Mutating an antibody Fv against maltose O-acetyltransferase

The target is maltose O-acetyltransferase from Flavobacteriaceae: MKIEKAHRGDAEKITDLTICSKNYWNYGDSQIAEWKDELTITSKYIDENQVYKLTINNELIGFYAFRPENNELVKLNFLFIEPKYIGKGHGKILMTDFVKRIEKTGHKKATLDADPNAEKFYESVGFKVVGKLKSSIKDRFLPIMEMEIKPAYNNI

The starting Fv, with each chain numbered sequentially: VH: EVQLVQSGAEVKKPGSSVKVSCKASGYTFTSYPISWVRQAPGQGLEWMGEIVPKNGRAYYAQKFQGRVTITADESTSTAYMELSSLRSEDTAVYYCARYVLDYETLDYWGQGTLVTVSS VL: NFMLTQPHSVSESPGKTVTISCTRSSGSIGDFNVQWYQQRPGSAPTTVIYRDSERPSGVPDRFSGSIDSSSNSASLTISGLKTEDEADYYCQSGDLFLDVIVFGGGTKLTVL

Folding the sequences together gives this model.
Amino acid sequence: MKIEKAHRGDAEKITDLTICSKNYWNYGDSQIAEWKDELTITSKYIDENQVYKLTINNELIGFYAFRPENNELVKLNFLFIEPKYIGKGHGKILMTDFVKRIEKTGHKKATLDADPNAEKFYESVGFKVVGKLKSSIKDRFLPIMEMEIKPAYNNI
Amino acid sequence: EVQLVQSGAEVKKPGSSVKVSCKASGYTFTSYPISWVRQAPGQGLEWMGEIVPKNGRAYYAQKFQGRVTITADESTSTAYMELSSLRSEDTAVYYCARYVLDYETLDYWGQGTLVTVSS
Amino acid sequence: NFMLTQPHSVSESPGKTVTISCTRSSGSIGDFNVQWYQQRPGSAPTTVIYRDSERPSGVPDRFSGSIDSSSNSASLTISGLKTEDEADYYCQSGDLFLDVIVFGGGTKLTVL
């Protein structure tokens, strides 16, 4: 099991996983088609952003992506797990890697716009709801969530 | 253009401390961790720890926990490594190196600082 | 923690190929990236391979890296050996969850 920075050649596999994982929540084919541009992870996106993939025996299991918003804040743009691996702790593994990685960049906060179906998962990671964002689906809102990245104490 | 320039060689007595500096130039100092690696004469490379300059957080190898302190001064773009309670086996060349998180490599190294611990 | 074990020395003639092994004692070598460094006498190390098999700009393509999961090892392969390749070589890996970087013991390459 390995987490590493995605290569630009991974774009098609990552996009396919994103679409499959988003469809796990039964949004329907027409809704997924409306989101196709938003769910497409291009080689250019991978070049310009921080994208990290989880593989087991060279099989893509999941990924996350983030970018700095400013010197103190990063935004987690994507977190997706292959549907057959959802609920087996891989999301927690990816988020642990994300937290450790942004600790080493020195950023102090992370934010995300959550799929409502994932709100409890992000709360279990340490995120808290701080607002809401209007979805493209009528009368649907995305929780806006934040987490402070606390420095670990060094043993003195 | 990236450079890491370290302080000069030192001769120390057992039981004393040494503080080695590493001045960075040619890049944004706060964007990269700085690692410290030592090499005893005729021996291999040994990682001691690292500092994240943006937030001041340091990480230490277990072997050095309690004897080493790694710090950074953002205003001077300088990292420091202080090793206390020196013993003869601490005689080594001490390197600083820039850690590139995305590639997981130490891409630029300082010239090294020889620290000799002798009675 | 884990250890990375390398042969103490290897030698080969100019124009030939040498392979330097790097074996991980516990955990899987494939779980974290492996870097390789070249160090000449009196100089700081320089990276020749990162992320298992990638070369920095300026490193010749006769340098290659690979992972063998069955032996739990990484390898640096240098083909078309030149006398300038004579140096010490170190593998390095880490563990983000343990906040640790580990070097192998080093291998002295002699080009006869």
């Amino acid at each position: 099991m390995k987490i590493e920075k995605a290569h630009r050649g991974d774009a098609e596999k990552i996009t396919d996983l994103t679409i499959c994982s988003k469809n796990y929540w039964n949004y329907g084919d027409s809704q997924i088609a409306e989101w196709k541009d938003e769910l497409t992870i291009t080689s250019k996106y991978i070049d310009e952003n921080q994208v990290y993939k989880l593989t087991i025996n060279n099989e893509l299991i999941g990924f996350y992506a983030f970018r700095p918003e400013n010197n103190e804040l990063v935004k987690l743009n994507f977190l997706f797990i292959e549907p057959k691996y959802i609920g087996k702790g891989h999301g927690k593994i990816l988020m642990t890697d994300f937290v450790k990685r942004i600790e080493k960049t020195g950023h102090k906060k992370a934010t995300l716009d959550a799929d409502p179906n994932a709100e409890k998962f992000y709360e279990s990671v340490g995120f808290k709801v701080v607002g809401k964002l209007k979805s493209s689906i009528k009368d649907r809102f995305l929780p806006i969530m934040e987490m402070e990245i606390k420095p670990a104490y060094n043993n003195i | 253009e990236v450079q890491l320039v370290q302080s000069g060689a030192e001769v120390k007595k057992p039981g004393s401390s040494v503080k080695v500096s590493c001045k960075a130039s040619g890049y944004t100092f706060t964007s990269y961790p700085i690692s410290w690696v030592r090499q005893a004469p005729g021996q291999g490379l040994e990682w001691m720890g690292e500092i994240v300059p943006k937030n001041g957080r340091a990480y230490y190898a277990q072997k050095f926990q309690g004897r080493v302190t790694i710090t950074a001064d953002e205003s001077t773009s300088t990292a420091y490594m202080e090793l206390s309670s020196l013993r003869s086996e601490d005689t080594a060349v001490y390197y600083c190196a820039r850690y590139v998180l995305d590639y997981e490599t130490l891409d630029y190294w300082g010239q090294g600082t020889l620290v000799t611990v002798s009675s | 923690n884990f250890m990375l074990t390398q042969p103490h020395s290897v030698s080969e003639s100019p124009g030939k190929t040498v392979t330097i092994s790097c074996t991980r004692s516990s955990g899987s070598i494939g779980d974290f990236n492996v870097q390789w460094y070249q160090q000449r006498p009196g100089s700081a190390p320089t990276t020749v391979i990162y992320r298992d098999s990638e070369r920095p700009s300026g490193v010749p393509d006769r340098f290659s890296g690979s992972i063998d999961s069955s032996s739990n090892s990484a390898s640096l392969t240098i083909s078309g050996l030149k006398t300038e390749d004579e140096a010490d070589y170190y593998c390095q890996s880490g563990d983000l969850f343990l906040d640790v970087i580990v070097f192998g013991g080093g291998t002295k390459l002699t080009v006869l």

All structures and binding changes here are computed rather than measured, and reflect how a structure prediction model rates each variant's interface.

Step 1. VH Asp102, in CDR-H3, forms a salt bridge with target Lys5 and a hydrogen bond with target Tyr52. What follows from mutating Asp102 to Lys?

Prediction: The effect is strongly negative, and the starting design remains the incumbent, the best so far. The variant cannot be placed reliably on the target. Reversing the charge probably turns attraction to Lys5 into repulsion.

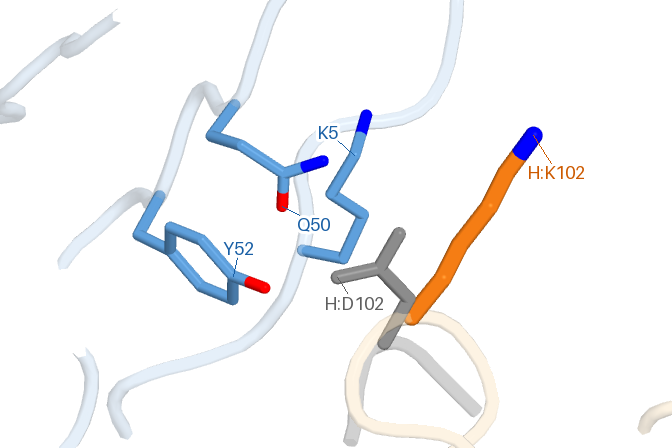
VH Asp102 to Lys, with the old side chain gray, the new one orange, and target Lys5, Gln50 and Tyr52 blue. Here and below, any dashes link polar atoms that lie close in one sampled model; a bond that most other predictions lack is treated as absent in the text.

Step 2. VL Leu96, in CDR-L3, rests against the target's helical residues Lys100, Arg101 and Lys104. How does Leu96 to Trp fare?

Prediction: It has a large negative effect and is dropped. No dependable binding arrangement emerges. The double ring may be too bulky for the space among these long side chains.

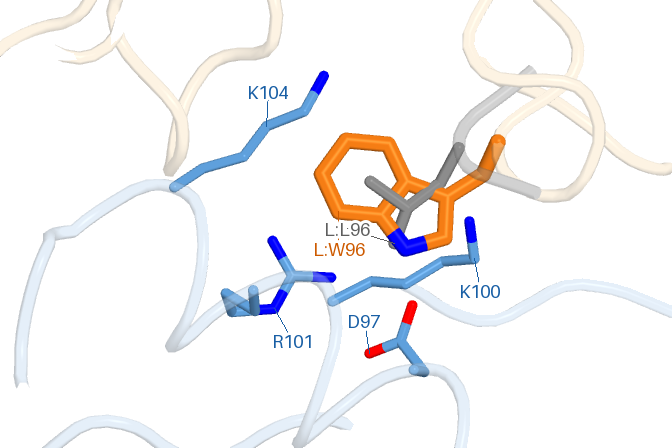
VL Leu96 to Trp, beside target Asp97, Lys100, Arg101 and Lys104.

Step 3. With the same leucine against target Lys100, Arg101 and Lys104, what about VL Leu96 to Phe?

Prediction: The effect is positive, and this variant becomes the incumbent. Phe96 touches the same target residues. Lysine and arginine carry their charges on hydrocarbon stems, and a flat, nonpolar ring of moderate size plausibly covers those stems better than leucine does.

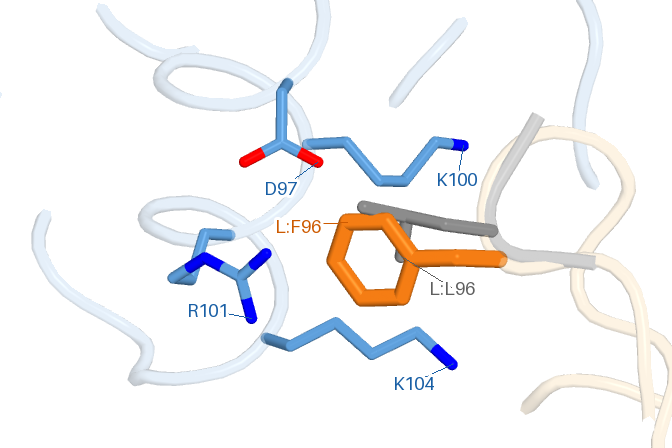
VL Leu96 to Phe, beside target Asp97, Lys100, Arg101 and Lys104.

Step 4. In the new incumbent, VL Glu54 of CDR-L2 lies against target His7. What does Glu54 to Lys do?

Prediction: A sharply negative effect leaves Glu54 in place. The variant's position on the target is uncertain. A positive charge may be unwelcome near His7, on a stretch of the target that also carries Lys2 and Lys5.

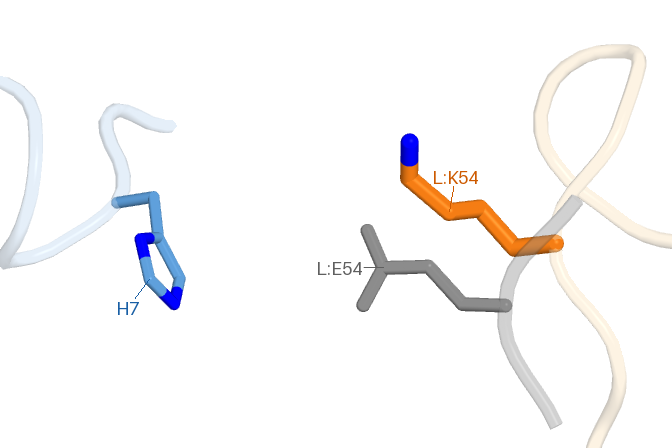
VL Glu54 to Lys, beside target His7.

Step 5. VH Lys54, in CDR-H2, touches target Gly106 and hydrogen-bonds to target His107 and the backbone of target Asn71. What is the effect of Lys54 to Asp?

Prediction: It is strongly negative, so the incumbent stands. The model finds no convincing complex. Aspartate is much shorter than lysine and cannot donate hydrogen bonds from its charged side chain, so it probably fails to engage these target loops.

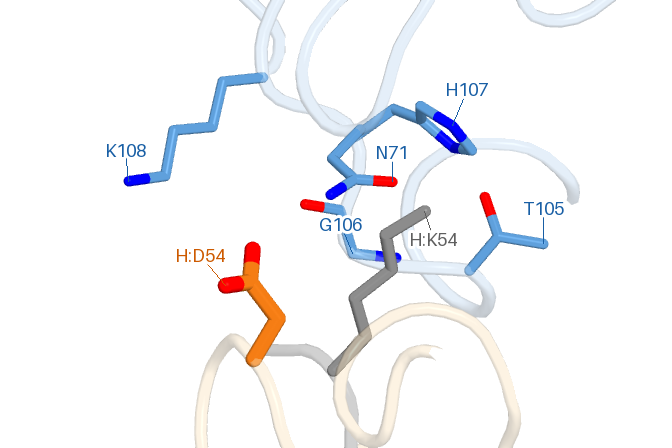
VH Lys54 to Asp, near target Asn71, Gly106 and His107.

Step 6. VL Glu54 still contacts target His7. How does an uncharged replacement, Glu54 to Ile, compare with the incumbent?

Prediction: The effect is negative, and the mutation is discarded. Ile54 makes no lasting contact with the target. Together with the larger loss for lysine, this suggests that a polar, preferably acidic, partner suits His7.

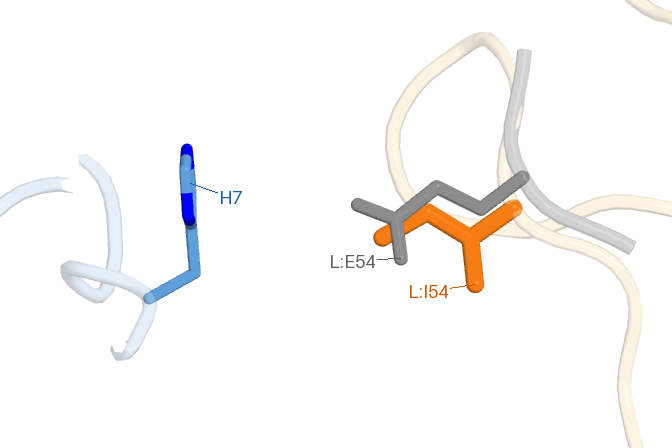
VL Glu54 to Ile, beside target His7.

Step 7. VH Leu101, in CDR-H3, leans on target Lys104. What comes of Leu101 to Trp?

Prediction: Leucine stays, because the effect is heavily negative. The modelled complex is too uncertain to show new contacts. Tryptophan may crowd the area around Lys104, which VL Phe96 also approaches.

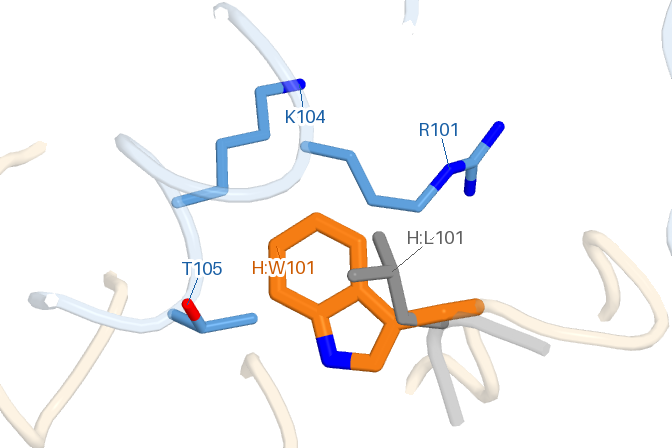
VH Leu101 to Trp, near target Arg101, Lys104 and Thr105.

Step 8. In CDR-H2, VH Arg57 touches target Pro151, while VH Ala58 has no consistent target partner. What happens with Arg57 to Tyr and Ala58 to Leu together?

Prediction: Their joint effect is negative, and neither is kept. Tyr57 lies against target Glu103, Lys150 and Pro151 and hydrogen-bonds to the backbone of target Ile149, while Leu58 grazes target Asn154 and Ile156. Elsewhere, VH Tyr59 gains a hydrogen bond to target Glu103, and VH Asp102 regains its salt bridge with target Lys5.

However, hydrogen bonds from VH Lys54 to target His107 and from VL Arg51 to target His7 disappear, as does the salt bridge between VL Asp99 and target Lys104. These losses may outweigh the gains, though neither mutation can be blamed alone.

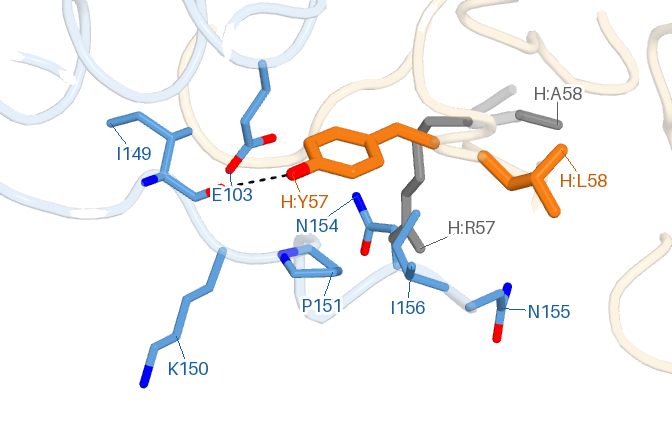
VH Arg57 to Tyr and Ala58 to Leu, near target Glu103, Ile149, Lys150, Pro151, Asn154 and Ile156.

Step 9. VL Asn33, in CDR-L1, hydrogen-bonds to target Lys2. How does the design respond to Asn33 to Trp?

Prediction: The effect is strongly negative, and asparagine is retained. The Fv has no well-defined placement. Tryptophan lacks the oxygen that can accept a hydrogen bond from lysine, and its bulk may also obstruct the approach to this target strand.

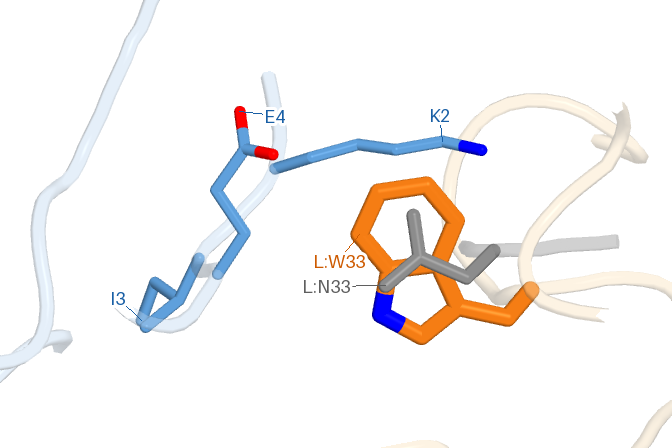
VL Asn33 to Trp, beside target Lys2, Ile3 and Glu4.

Step 10. VL Phe96 sits against target Lys100, Arg101 and Lys104. What does Phe96 to Tyr, which adds a hydroxyl, bring?

Prediction: It brings a large negative effect, so Phe96 remains. No trustworthy complex results. The hydroxyl may clash or be buried without a partner. Like tryptophan, tyrosine is both larger and more polar than phenylalanine, and either property could matter.

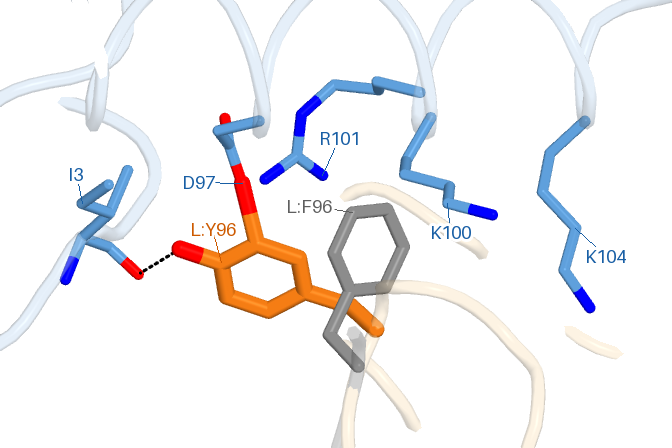
VL Phe96 to Tyr, near target Ile3, Asp97, Lys100, Arg101 and Lys104.

Step 11. The neighbouring VL Phe97 contacts target Thr96 and Asp97. What does Phe97 to Tyr do here?

Prediction: A positive effect makes this the new incumbent, carrying both VL Phe96 and Tyr97. The tyrosine no longer touches target Thr96, but stays against target Asp97 and hydrogen-bonds to it. That bond likely explains the gain, since a carboxylate is a good partner for a hydroxyl.

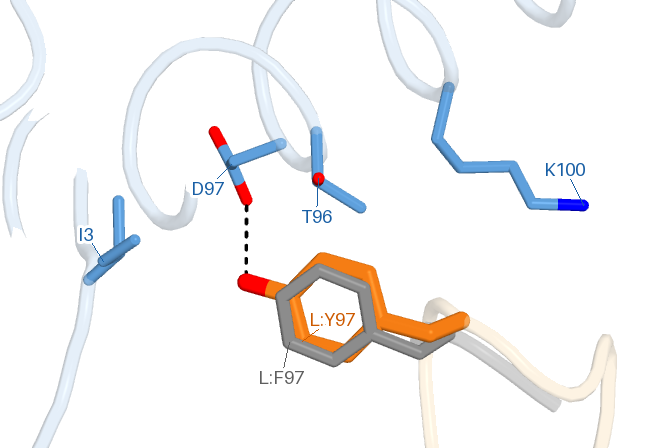
VL Phe97 to Tyr, near target Ile3, Thr96, Asp97 and Lys100.

Step 12. VL Arg51, in CDR-L2, forms a salt bridge with target Glu4, lies along target Lys5, and hydrogen-bonds to that residue's backbone and to target His7. How does Arg51 to Leu fare?

Prediction: The effect is negative, and arginine stays. Leu51 has no persistent target contact, and VL Phe96 also loses touch with target Lys104. Leucine presumably lacks the reach, charge and hydrogen-bond donors that this site favors.

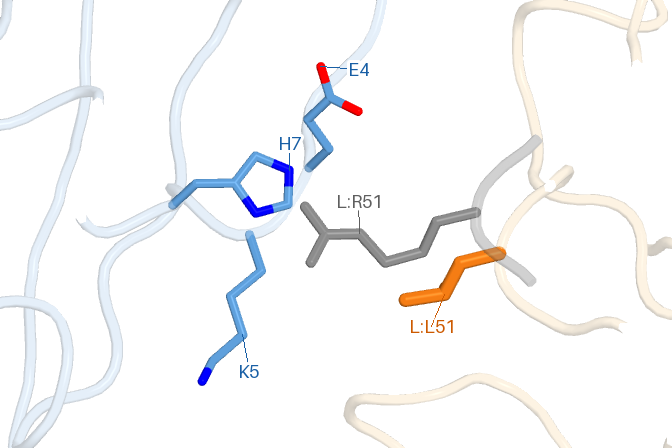
VL Arg51 to Leu, beside target Glu4, Lys5 and His7.

Step 13. VH Asn55 touches target Gly106 and hydrogen-bonds to the backbone of target Glu103, while VL Phe96 meets target Lys100, Arg101 and Lys104. What results from combining VH Asn55 to Arg with VL Phe96 to Glu?

Prediction: The pair has a strongly negative effect and is set aside. The model cannot settle on a bound arrangement. Glutamate might seem suited to basic neighbours, but it gives up the ring's nonpolar surface. Arginine could also fit poorly near Gly106, and this step cannot separate the two explanations.

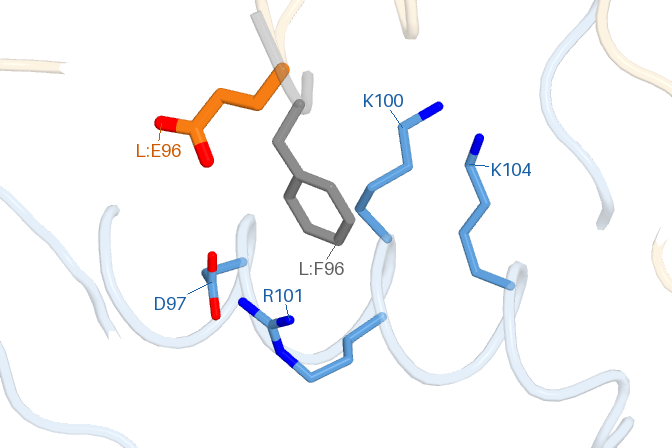
VL Phe96 to Glu, overlaid on the earlier design's pose, with target Asp97, Lys100, Arg101 and Lys104.

Step 14. VL Ser53, in CDR-L2, makes no regular contact with the target. What is the effect of Ser53 to Asn?

Prediction: It is essentially neutral, and the incumbent keeps serine. Asn53 finds no stable partner either, so exchanging these small polar residues probably leaves the interface undisturbed.

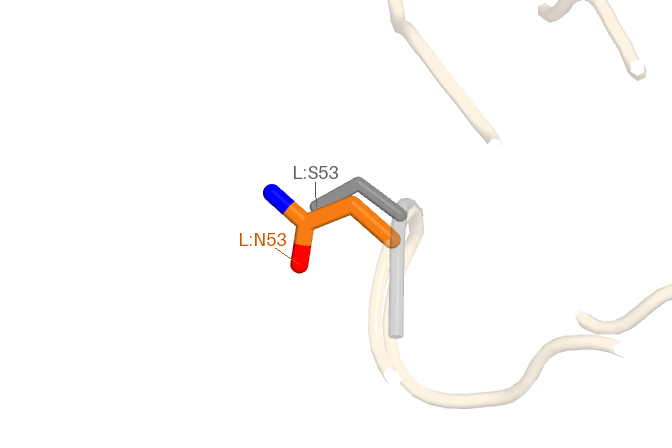
VL Ser53 to Asn, with no target residue near enough to draw.

Step 15. VH Pro33, in CDR-H1, only brushes target Lys104, and VH Tyr99, in CDR-H3, has no sustained target contact. What follows from Pro33 to Leu together with Tyr99 to Phe?

Prediction: The effect is positive, and both mutations join the incumbent. Leu33 still just brushes Lys104, and Phe99 gains no lasting contact. Elsewhere, VH Lys54 now touches target Asn71 and hydrogen-bonds to its backbone, while VH Asn55 loses its bond to the backbone of target Glu103 and VL Phe96 loses contact with target Lys104. These contacts do not clearly explain the gain. The loops may settle differently, but neither mutation can be credited alone.

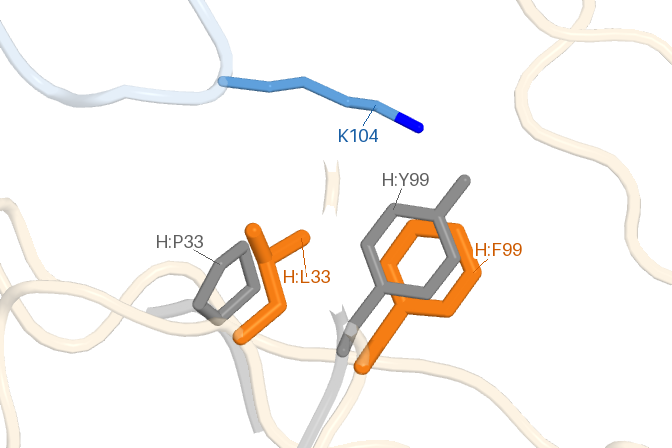
VH Pro33 to Leu and Tyr99 to Phe, with target Lys104.

The best design overall carries VH Pro33 to Leu, VH Tyr99 to Phe, VL Leu96 to Phe and VL Phe97 to Tyr. Relative to the start, the predicted effect is strongly positive, and the interface is modelled with confidence.

Its sequence: VH: EVQLVQSGAEVKKPGSSVKVSCKASGYTFTSYLISWVRQAPGQGLEWMGEIVPKNGRAYYAQKFQGRVTITADESTSTAYMELSSLRSEDTAVYYCARFVLDYETLDYWGQGTLVTVSS VL: NFMLTQPHSVSESPGKTVTISCTRSSGSIGDFNVQWYQQRPGSAPTTVIYRDSERPSGVPDRFSGSIDSSSNSASLTISGLKTEDEADYYCQSGDFYLDVIVFGGGTKLTVL

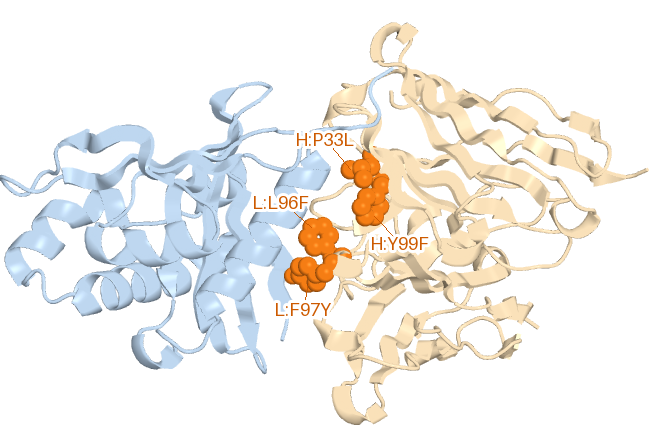
The whole final complex, with the target pale blue, the binder pale orange, and side chains that differ from the start as orange spheres.

Along the target helix, the predictions favor closely sized nonpolar side chains accompanied by polar partners. VL Phe96 covers target Lys100 and Arg101, and VL Tyr97 hydrogen-bonds to target Asp97. VH Val52, Tyr59 and Leu101 surround target Lys104. Salt bridges join VH Glu50 to target Lys104, VL Asp99 to target Lys100 and Lys104, and VH Arg57 to target Glu103. Beyond the helix, the long donor VH Lys54 reaches target Asn71 and His107. VH Leu33 and Phe99 are favored as a pair, perhaps indirectly.

At the target's N-terminal stretch, the predictions favor matched charges and hydrogen bonds: VL Asn33 and Asp52 for target Lys2, VL Arg51 for target Glu4, Lys5 and His7, VL Glu54 for target His7, and VH Asp102 for target Lys5 and Tyr52. Across the interface, they disfavor reversing the charge at VH Lys54, VH Asp102 or VL Glu54, replacing VL Arg51 or Glu54 with an aliphatic side chain, placing tryptophan at VH position 101 or VL positions 33 or 96, and adding a hydroxyl to VL Phe96.